Designing a helical binder for a DUF4351 domain

The chemical problem at this site is to cover a helical surface on which long, charged side chains alternate with small or hydrophobic ones. A binder must bury the nonpolar patches without stranding the charges beside them. The target is a DUF4351 domain-containing protein from Calorimonas adulescens, and the binder is an 88-residue miniprotein that meets it with its second and third helices. All structures here are computed, and each outcome is judged from the modelled interface, not from measurement.

Target sequence: MQSVVIATVLGLADKYVRKEYIDRLKEVVRMTRIGAALIEEGRKEGIKKGRIEGKIEGRKEAVLNAIKAKFDTIPDDLKEKVIKINNEEKFDELLIAVIKSNSIDEIYKMI

Starting binder: GFLEILEEERKKGFKAVKEAKSPEEAIFESAVFNIKISDLYVEYEEYLEKYGISEKTEERIDKEFDKTYKEIEKLFEEIRELVKRRRQ

This is the structural model for those sequences.
């Protein structure tokens, strides 16, 4: 009886924690997309491209740091695949996959 | 200014990681912290390109960003060590 109640409570807590992660990542993505949508014109487009590239680099770093922290490894071929991603939303998906995955092989399938 | 914004983000990030209830949650919060600091640094670089600031102020801000990045690296390393011990 108590074990079933404890497992149910932990399962609900785990569900809420996962939803919170997703909601926070969605907020970060939304803020970035709003910022990009406000940038226009020639010199502004050059600045916008630099901002987008800088934000992508930060996300690459965070994902690689998370992978190394969880799995204690960054295989060179996986690192190369992550480095080639230039879509901000893909990094959010990867970060969630790192949190959920039990093996690094599951990360390879997301790329 | 940027120093005040950076200090607020530092407080939020460290608190979120400290309050994490699992290594997985700590990894997530550290990654979010890393992203937010990187986004702020991009905003700072854009400001420098458009307006400039005194060399002394630039050095001070750069030093605080570097310190913060090093602290984030330590968070990931500490979590990595915790995960390794759990697997052993």

Each step makes one or more replacements in the baseline, the best binder so far, and is compared with it.

The first step is Y69F/F76A, on the binder's third helix. Tyr69 only grazes target Glu61, while Phe76 lies against target Asn65 and Ala66. The pair is predicted to be severely damaging, and no reliable complex emerges. Alanine cannot cover the surface that a phenyl ring does, which is the likelier cause, though the lost tyrosine hydroxyl may contribute.

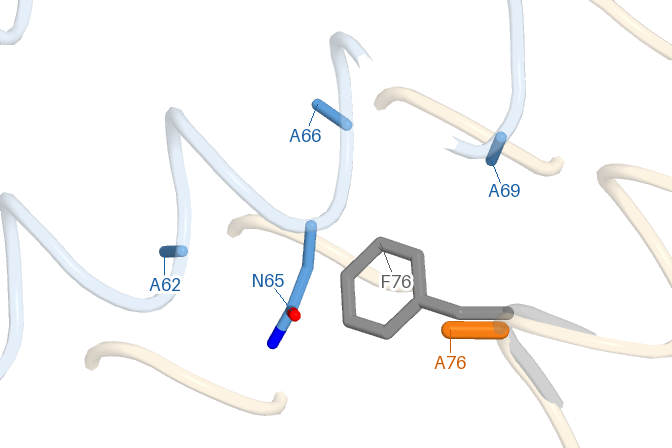
F76A overlaid on the earlier pose near target Asn65 and Ala66, with the old side chain gray, the new one orange and target residues blue. The close-ups each come from a single predicted structure, whose polar contacts are dashed; the text goes by what most predictions agree on, which may be fewer bonds.

K36A/E81L replaces two charged binder residues, on the second and third helices, neither in steady contact with the target. Predicted binding is stronger, and this becomes the baseline. The new side chains make no lasting contact either, but binder Glu43 gains a salt bridge to target Lys55. Binder Arg80 loses its close approach to the like charge of target Lys68 and packs against target Asp72, as binder Lys84 ceases to. The benefit seems indirect, perhaps because alanine and leucine both favor helices.

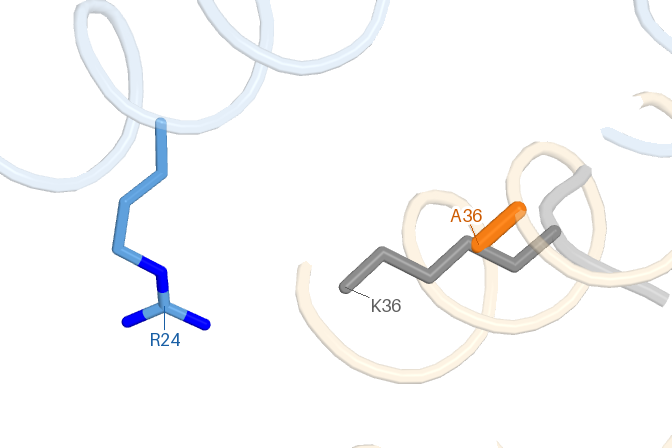
K36A, shown with target Arg24.

K50E reverses a charge on the binder's second helix, where Lys50 just brushes target Arg43. The variant ranks far lower, with no dependable binding mode. One might expect glutamate to suit a nearby arginine, and the contacts do not explain the loss.

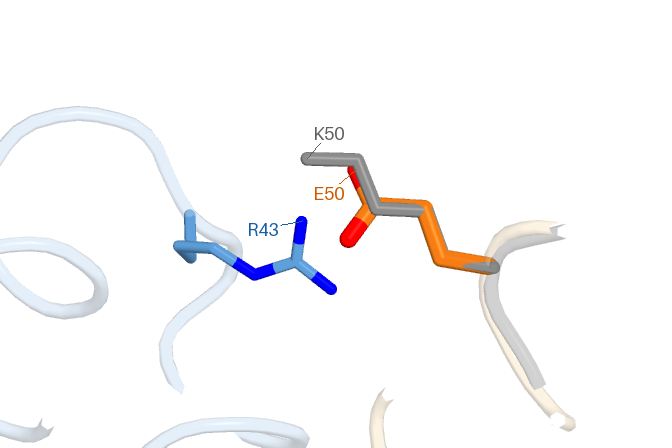
K50E overlaid on the earlier pose, with target Arg43.

I79L swaps isomers on the third helix, at a residue in marginal contact with target Ala69. This is predicted to be strongly deleterious, and the binder can no longer be placed with confidence. Moving the branch point might disturb packing between the binder's own helices, but the interface offers little explanation.

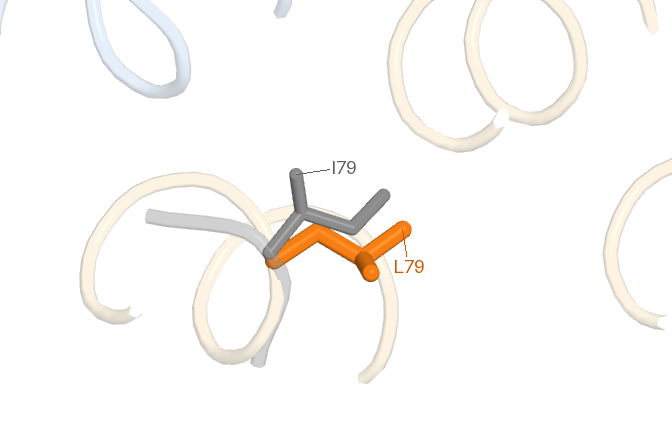
I79L overlaid on the earlier pose, with no target residue close enough to draw.

A31H/N34S alters the middle of the second helix. Ala31 rests on target Leu95, and Asn34 lies on target Ala62 while hydrogen bonding to target Asn65. Predicted binding is much weaker, without a credible pose. Histidine may crowd a tight nonpolar contact, and serine may be too short for the hydrogen bond; either could be responsible.

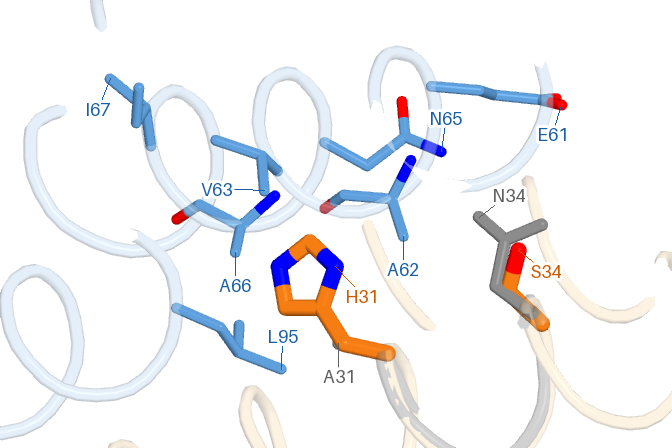
A31H/N34S overlaid on the earlier pose, with target Ala62, Asn65 and Leu95.

F76L changes only the binder ring that covers target Asn65 and Ala66. The replacement is predicted to be highly damaging and leaves the docking uncertain. Since leucine is still hydrophobic, I infer that this position needs the breadth or flatness of the ring, which could also account for the earlier result with alanine.

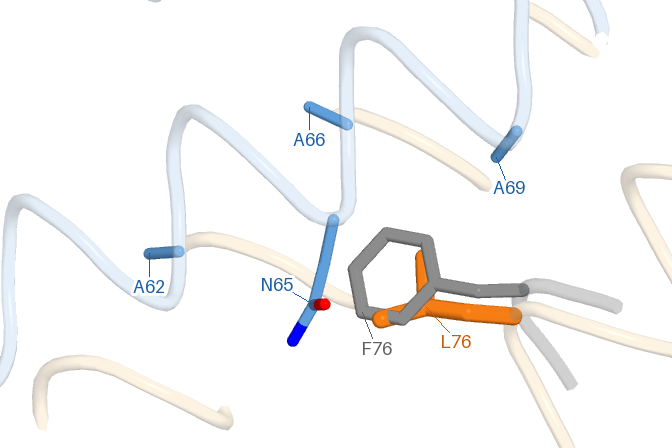
F76L beside target Asn65 and Ala66.

In I27V/N34H, both sites are on the second helix. Ile27 reaches target Ala66, Ala69, Lys70 and Ile99, and Asn34 meets target Ala62 and Asn65. This design ranks lower. Binder His34 keeps the hydrogen bond and the packing, adding target Glu61, but Val27 touches only target Ala66. The shortened hydrophobic reach is the more plausible cost, although it is not tested alone.

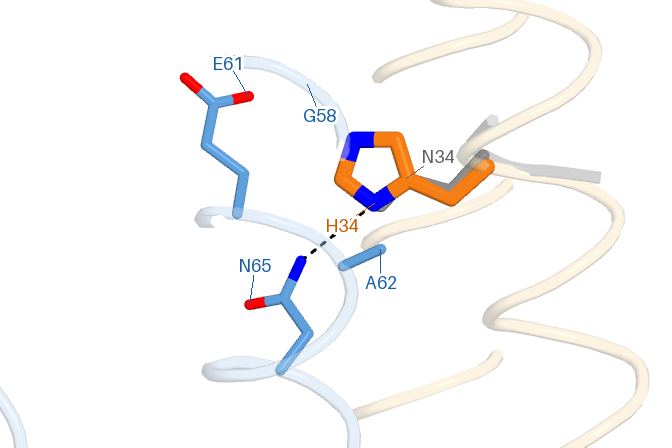
N34H with target Glu61, Ala62 and Asn65.

K21R/D39S combines a binder loop residue that has no steady target contact with Asp39, which packs against target Thr32 and Lys55 and forms a salt bridge with target Arg59. Predicted binding is far weaker, and no convincing complex forms. Suspicion falls mainly on Ser39, which offers no negative charge to this basic patch.

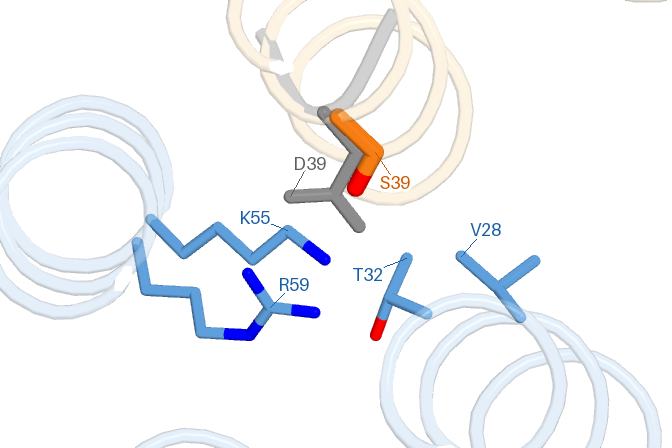
D39S overlaid on the earlier pose, with target Thr32, Lys55 and Arg59.

E24A/A31W changes Glu24, early in the second helix and lightly touching target Lys70 and Ile99, together with Ala31, which sits on target Leu95. The combination is predicted to be very deleterious, yielding no trustworthy pose. An indole probably cannot fit where a methyl group sat, though removing the acid near target Lys70 could also matter.

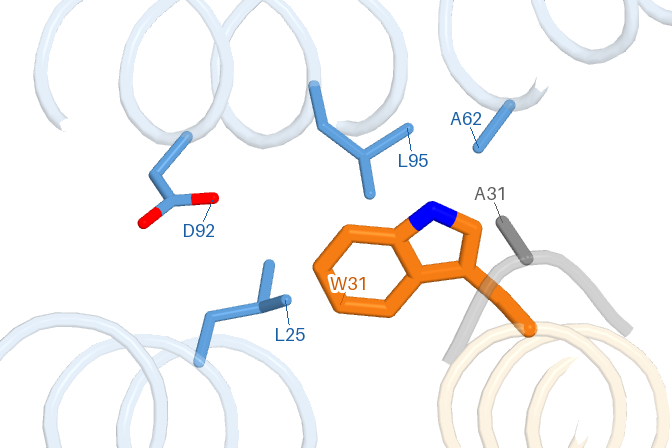
A31W with target Leu25, Ala62 and Leu95.

R80L concerns the third-helix arginine that lies along target Lys68, Ala69 and Asp72 and forms a salt bridge with that aspartate. The variant ranks much lower, and its placement is unreliable. Leucine retains hydrocarbon surface but has nothing to offer a carboxylate, so the polar end of arginine appears important.

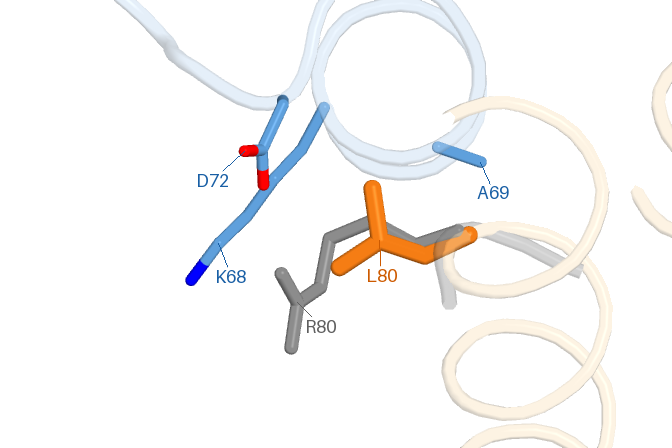
R80L overlaid on the earlier pose, with target Lys68, Ala69 and Asp72.

R80H/K84H replaces the same arginine and Lys84, one turn along, both of which form salt bridges with target Asp72. Predicted binding is weaker. Binder His80 hydrogen bonds to that aspartate and still packs on it and on target Ala69. Binder His84 hydrogen bonds to the target backbone at Ala69, Lys70 and Asp72 and packs against Phe71 and Asp72, while binder Lys50 picks up target Gly42. Hydrogen bonds from largely neutral histidines apparently do not repay the lost charge pairing.

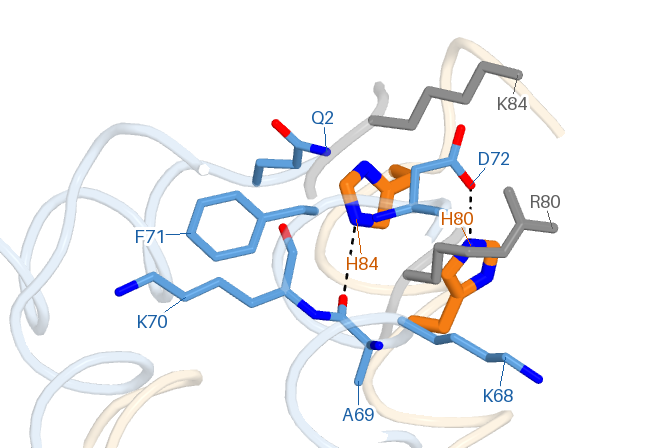
R80H/K84H with target Ala69, Lys70, Phe71 and Asp72.

E24D/A31R returns to binder Glu24, on the fringe of target Lys70 and Ile99, and binder Ala31, against target Leu95. It is predicted to be severely damaging, with no well-defined complex. Arginine brings bulk and charge to a close hydrophobic contact, a likely problem, although the shorter acid cannot be excluded.

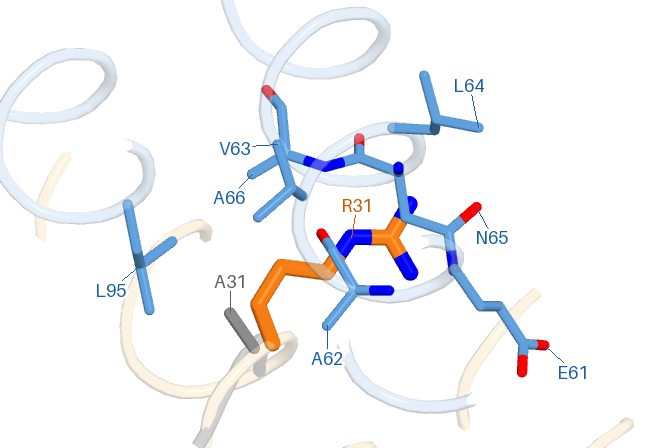
A31R overlaid on the earlier pose, with target Ala62, Val63 and Leu95.

E43D removes one methylene from a second-helix glutamate that forms salt bridges with target Arg51 and Lys55. The replacement is predicted to be highly advantageous and enters the baseline. Binder Asp43 keeps those bridges and adds a hydrogen bond to target Thr32. The shorter side chain may hold its carboxylate in a better position, with less flexibility to lose on binding.

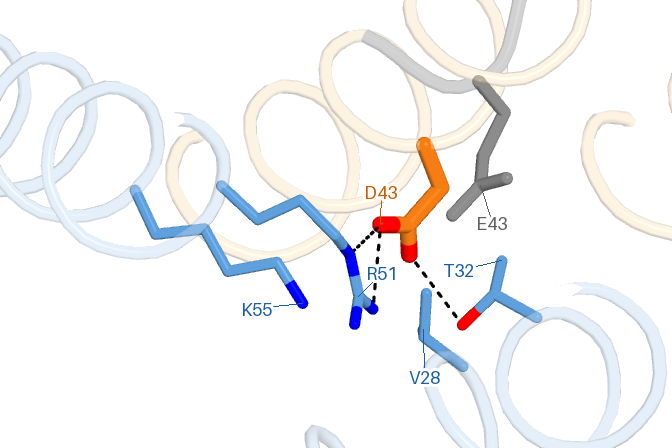
E43D with target Thr32, Arg51 and Lys55.

A31F/E46W puts aromatics at binder Ala31, which touches target Leu95, and binder Glu46, which packs against target Arg51 and pairs with its charge. The design ranks far lower. The binder shifts: Phe31 contacts target Leu25, Ala62, Val63 and Leu95, Trp46 lies on target Ile47, Gly50 and Arg51 without the salt bridge, and Phe28 meets target Arg24. The added bulk may be pushing the helix out of its preferred seat, so broader contact need not mean better fit.

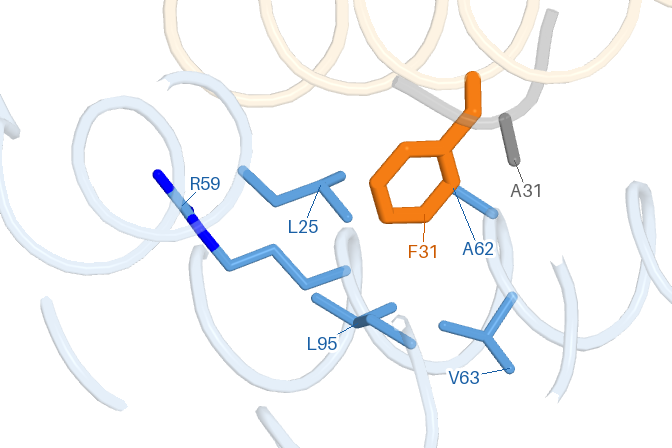
A31F with target Leu25, Ala62, Val63 and Leu95.

F2L/F76R changes a first-helix phenylalanine with no regular target contact and the one covering target Asn65 and Ala66. Predicted binding is much weaker, and no pose is convincing. Arginine is large but flexible and charged, so the result fits a need for the ring at binder position 76, though Leu2 might also affect the fold.

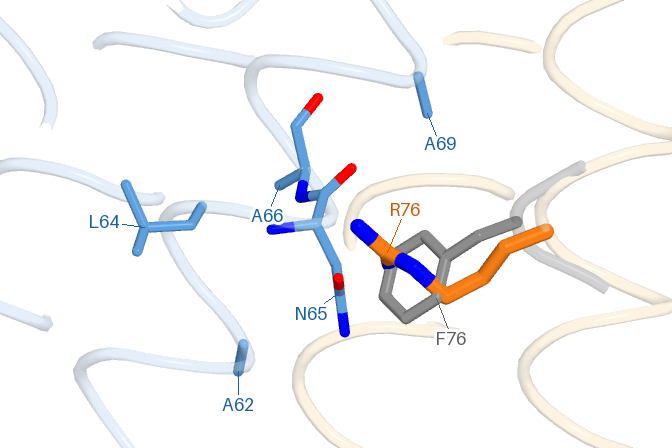
F76R overlaid on the earlier pose, with target Asn65, Ala66 and Ala69.

F28I/R87Y involves binder Phe28, now packed against target Val17 and Ile99, and Arg87, which hydrogen bonds from the end of the third helix to the backbone of target Lys70. The pair is predicted to be strongly deleterious. In a shifted pose, binder Ile28 touches target Tyr21 and Ile99, Tyr87 has no steady partner, and binder Val83 meets target Lys70. Losing the ring, the hydrogen bond or both could explain it.

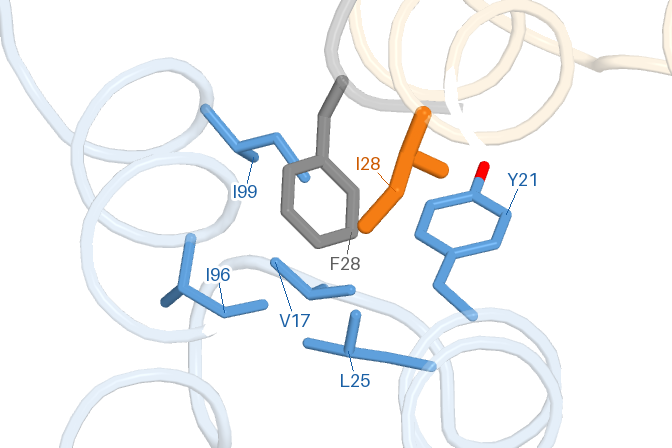
F28I with target Val17, Tyr21 and Ile99.

F28Y/V32Q changes that same binder ring, against target Val17 and Ile99, and Val32, one turn along, which rests on target Arg24. The variant ranks higher and is the new baseline. The pose moves, bringing binder Tyr28 onto target Leu95 and Ile99, with Gln32 just skimming Leu95; binder Val42 loses target Lys55. Keeping an aromatic face while making its surroundings more polar may suit this patch, but neither replacement can be credited alone.

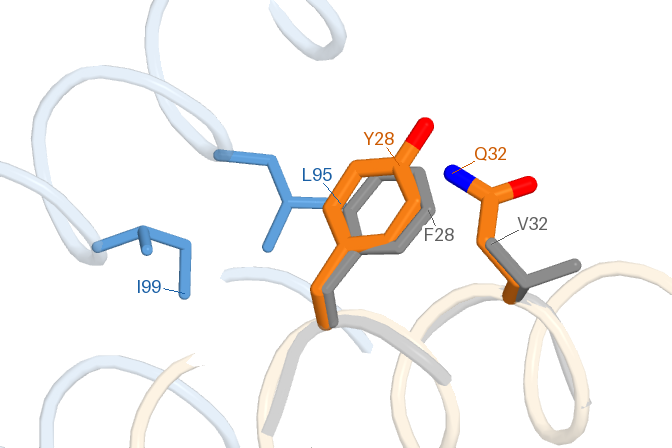
F28Y/V32Q with target Leu95 and Ile99, the old binder overlaid on the new pose.

E49R reverses the charge of a second-helix residue that scarcely reaches target Arg43. It is predicted to be neutral, and the baseline stands. Binder Arg49 makes no persistent contact, suggesting that this peripheral position contributes little.

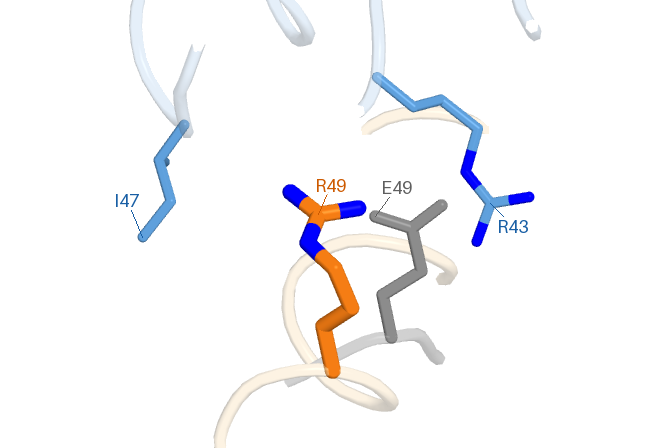
E49R with target Arg43 and Ile47.

E46I/E55I replaces binder Glu46, the salt-bridge partner of target Arg51, and Glu55, a third-helix residue without steady target contact. The pair is predicted to be tolerated, with no clear gain, and is not kept. Binder Ile46 packs against target Leu38 and Arg51, while Ile55 remains unengaged. Nonpolar packing may offset the lost bridge, so its loss alone is unlikely to explain the earlier result with tryptophan.

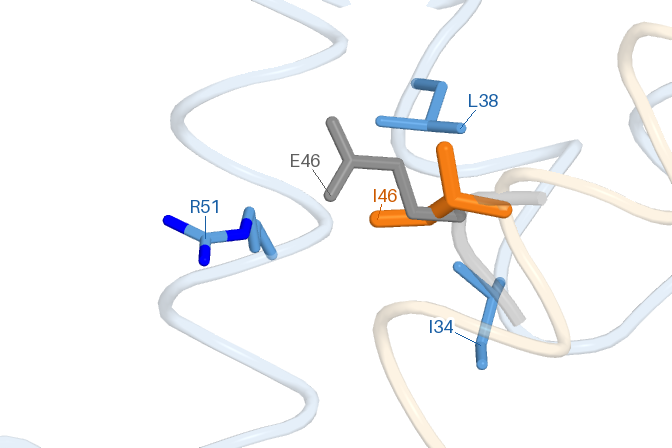
E46I with target Leu38 and Arg51.

The best design carries F28Y/V32Q/K36A/E43D/E81L. It ranks far higher than the start, and its interface is predicted with confidence.

Final binder: GFLEILEEERKKGFKAVKEAKSPEEAIYESAQFNIAISDLYVDYEEYLEKYGISEKTEERIDKEFDKTYKEIEKLFEEIRLLVKRRRQ

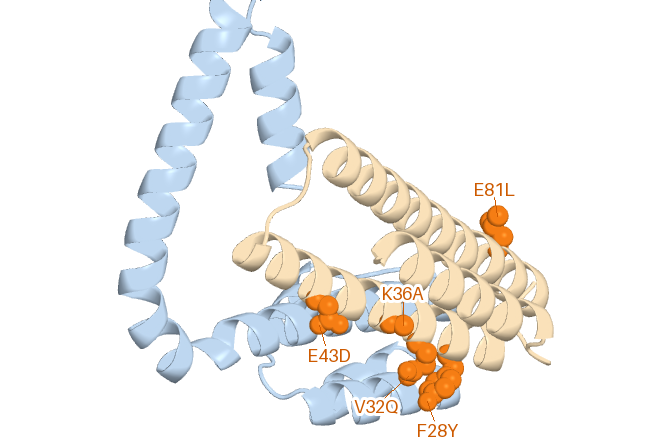
The final complex, with the target pale blue, the binder pale orange and side chains that differ from the start as orange spheres.

Against this target, the predictions favor a closely fitted hydrophobic center with complementary charges on either side. In the binder, that means Ile27 reaching across target Ala66, Ala69, Lys70 and Ile99, an aromatic at 28 over target Leu95 and Ile99, and a small residue at 31, where every larger one fares poorly, albeit always with a second replacement. Binder position 76 favors phenylalanine over target Asn65 and Ala66, and 34 supplies a hydrogen bond to target Asn65.

The basic stretch of target Arg51, Lys55 and Arg59 favors binder acids at 39 and 43, with aspartate preferred at 43, while 46 accepts glutamate or isoleucine. Target Asp72 favors positive partners at binder positions 80 and 84. The predictions argue against crowding the center, shortening its hydrophobic side chains or neutralizing the partners of target Arg59 and Asp72. They also caution against assuming that a lightly contacting residue is free to change, since binder Lys50 and Ile79 both prove sensitive in the models.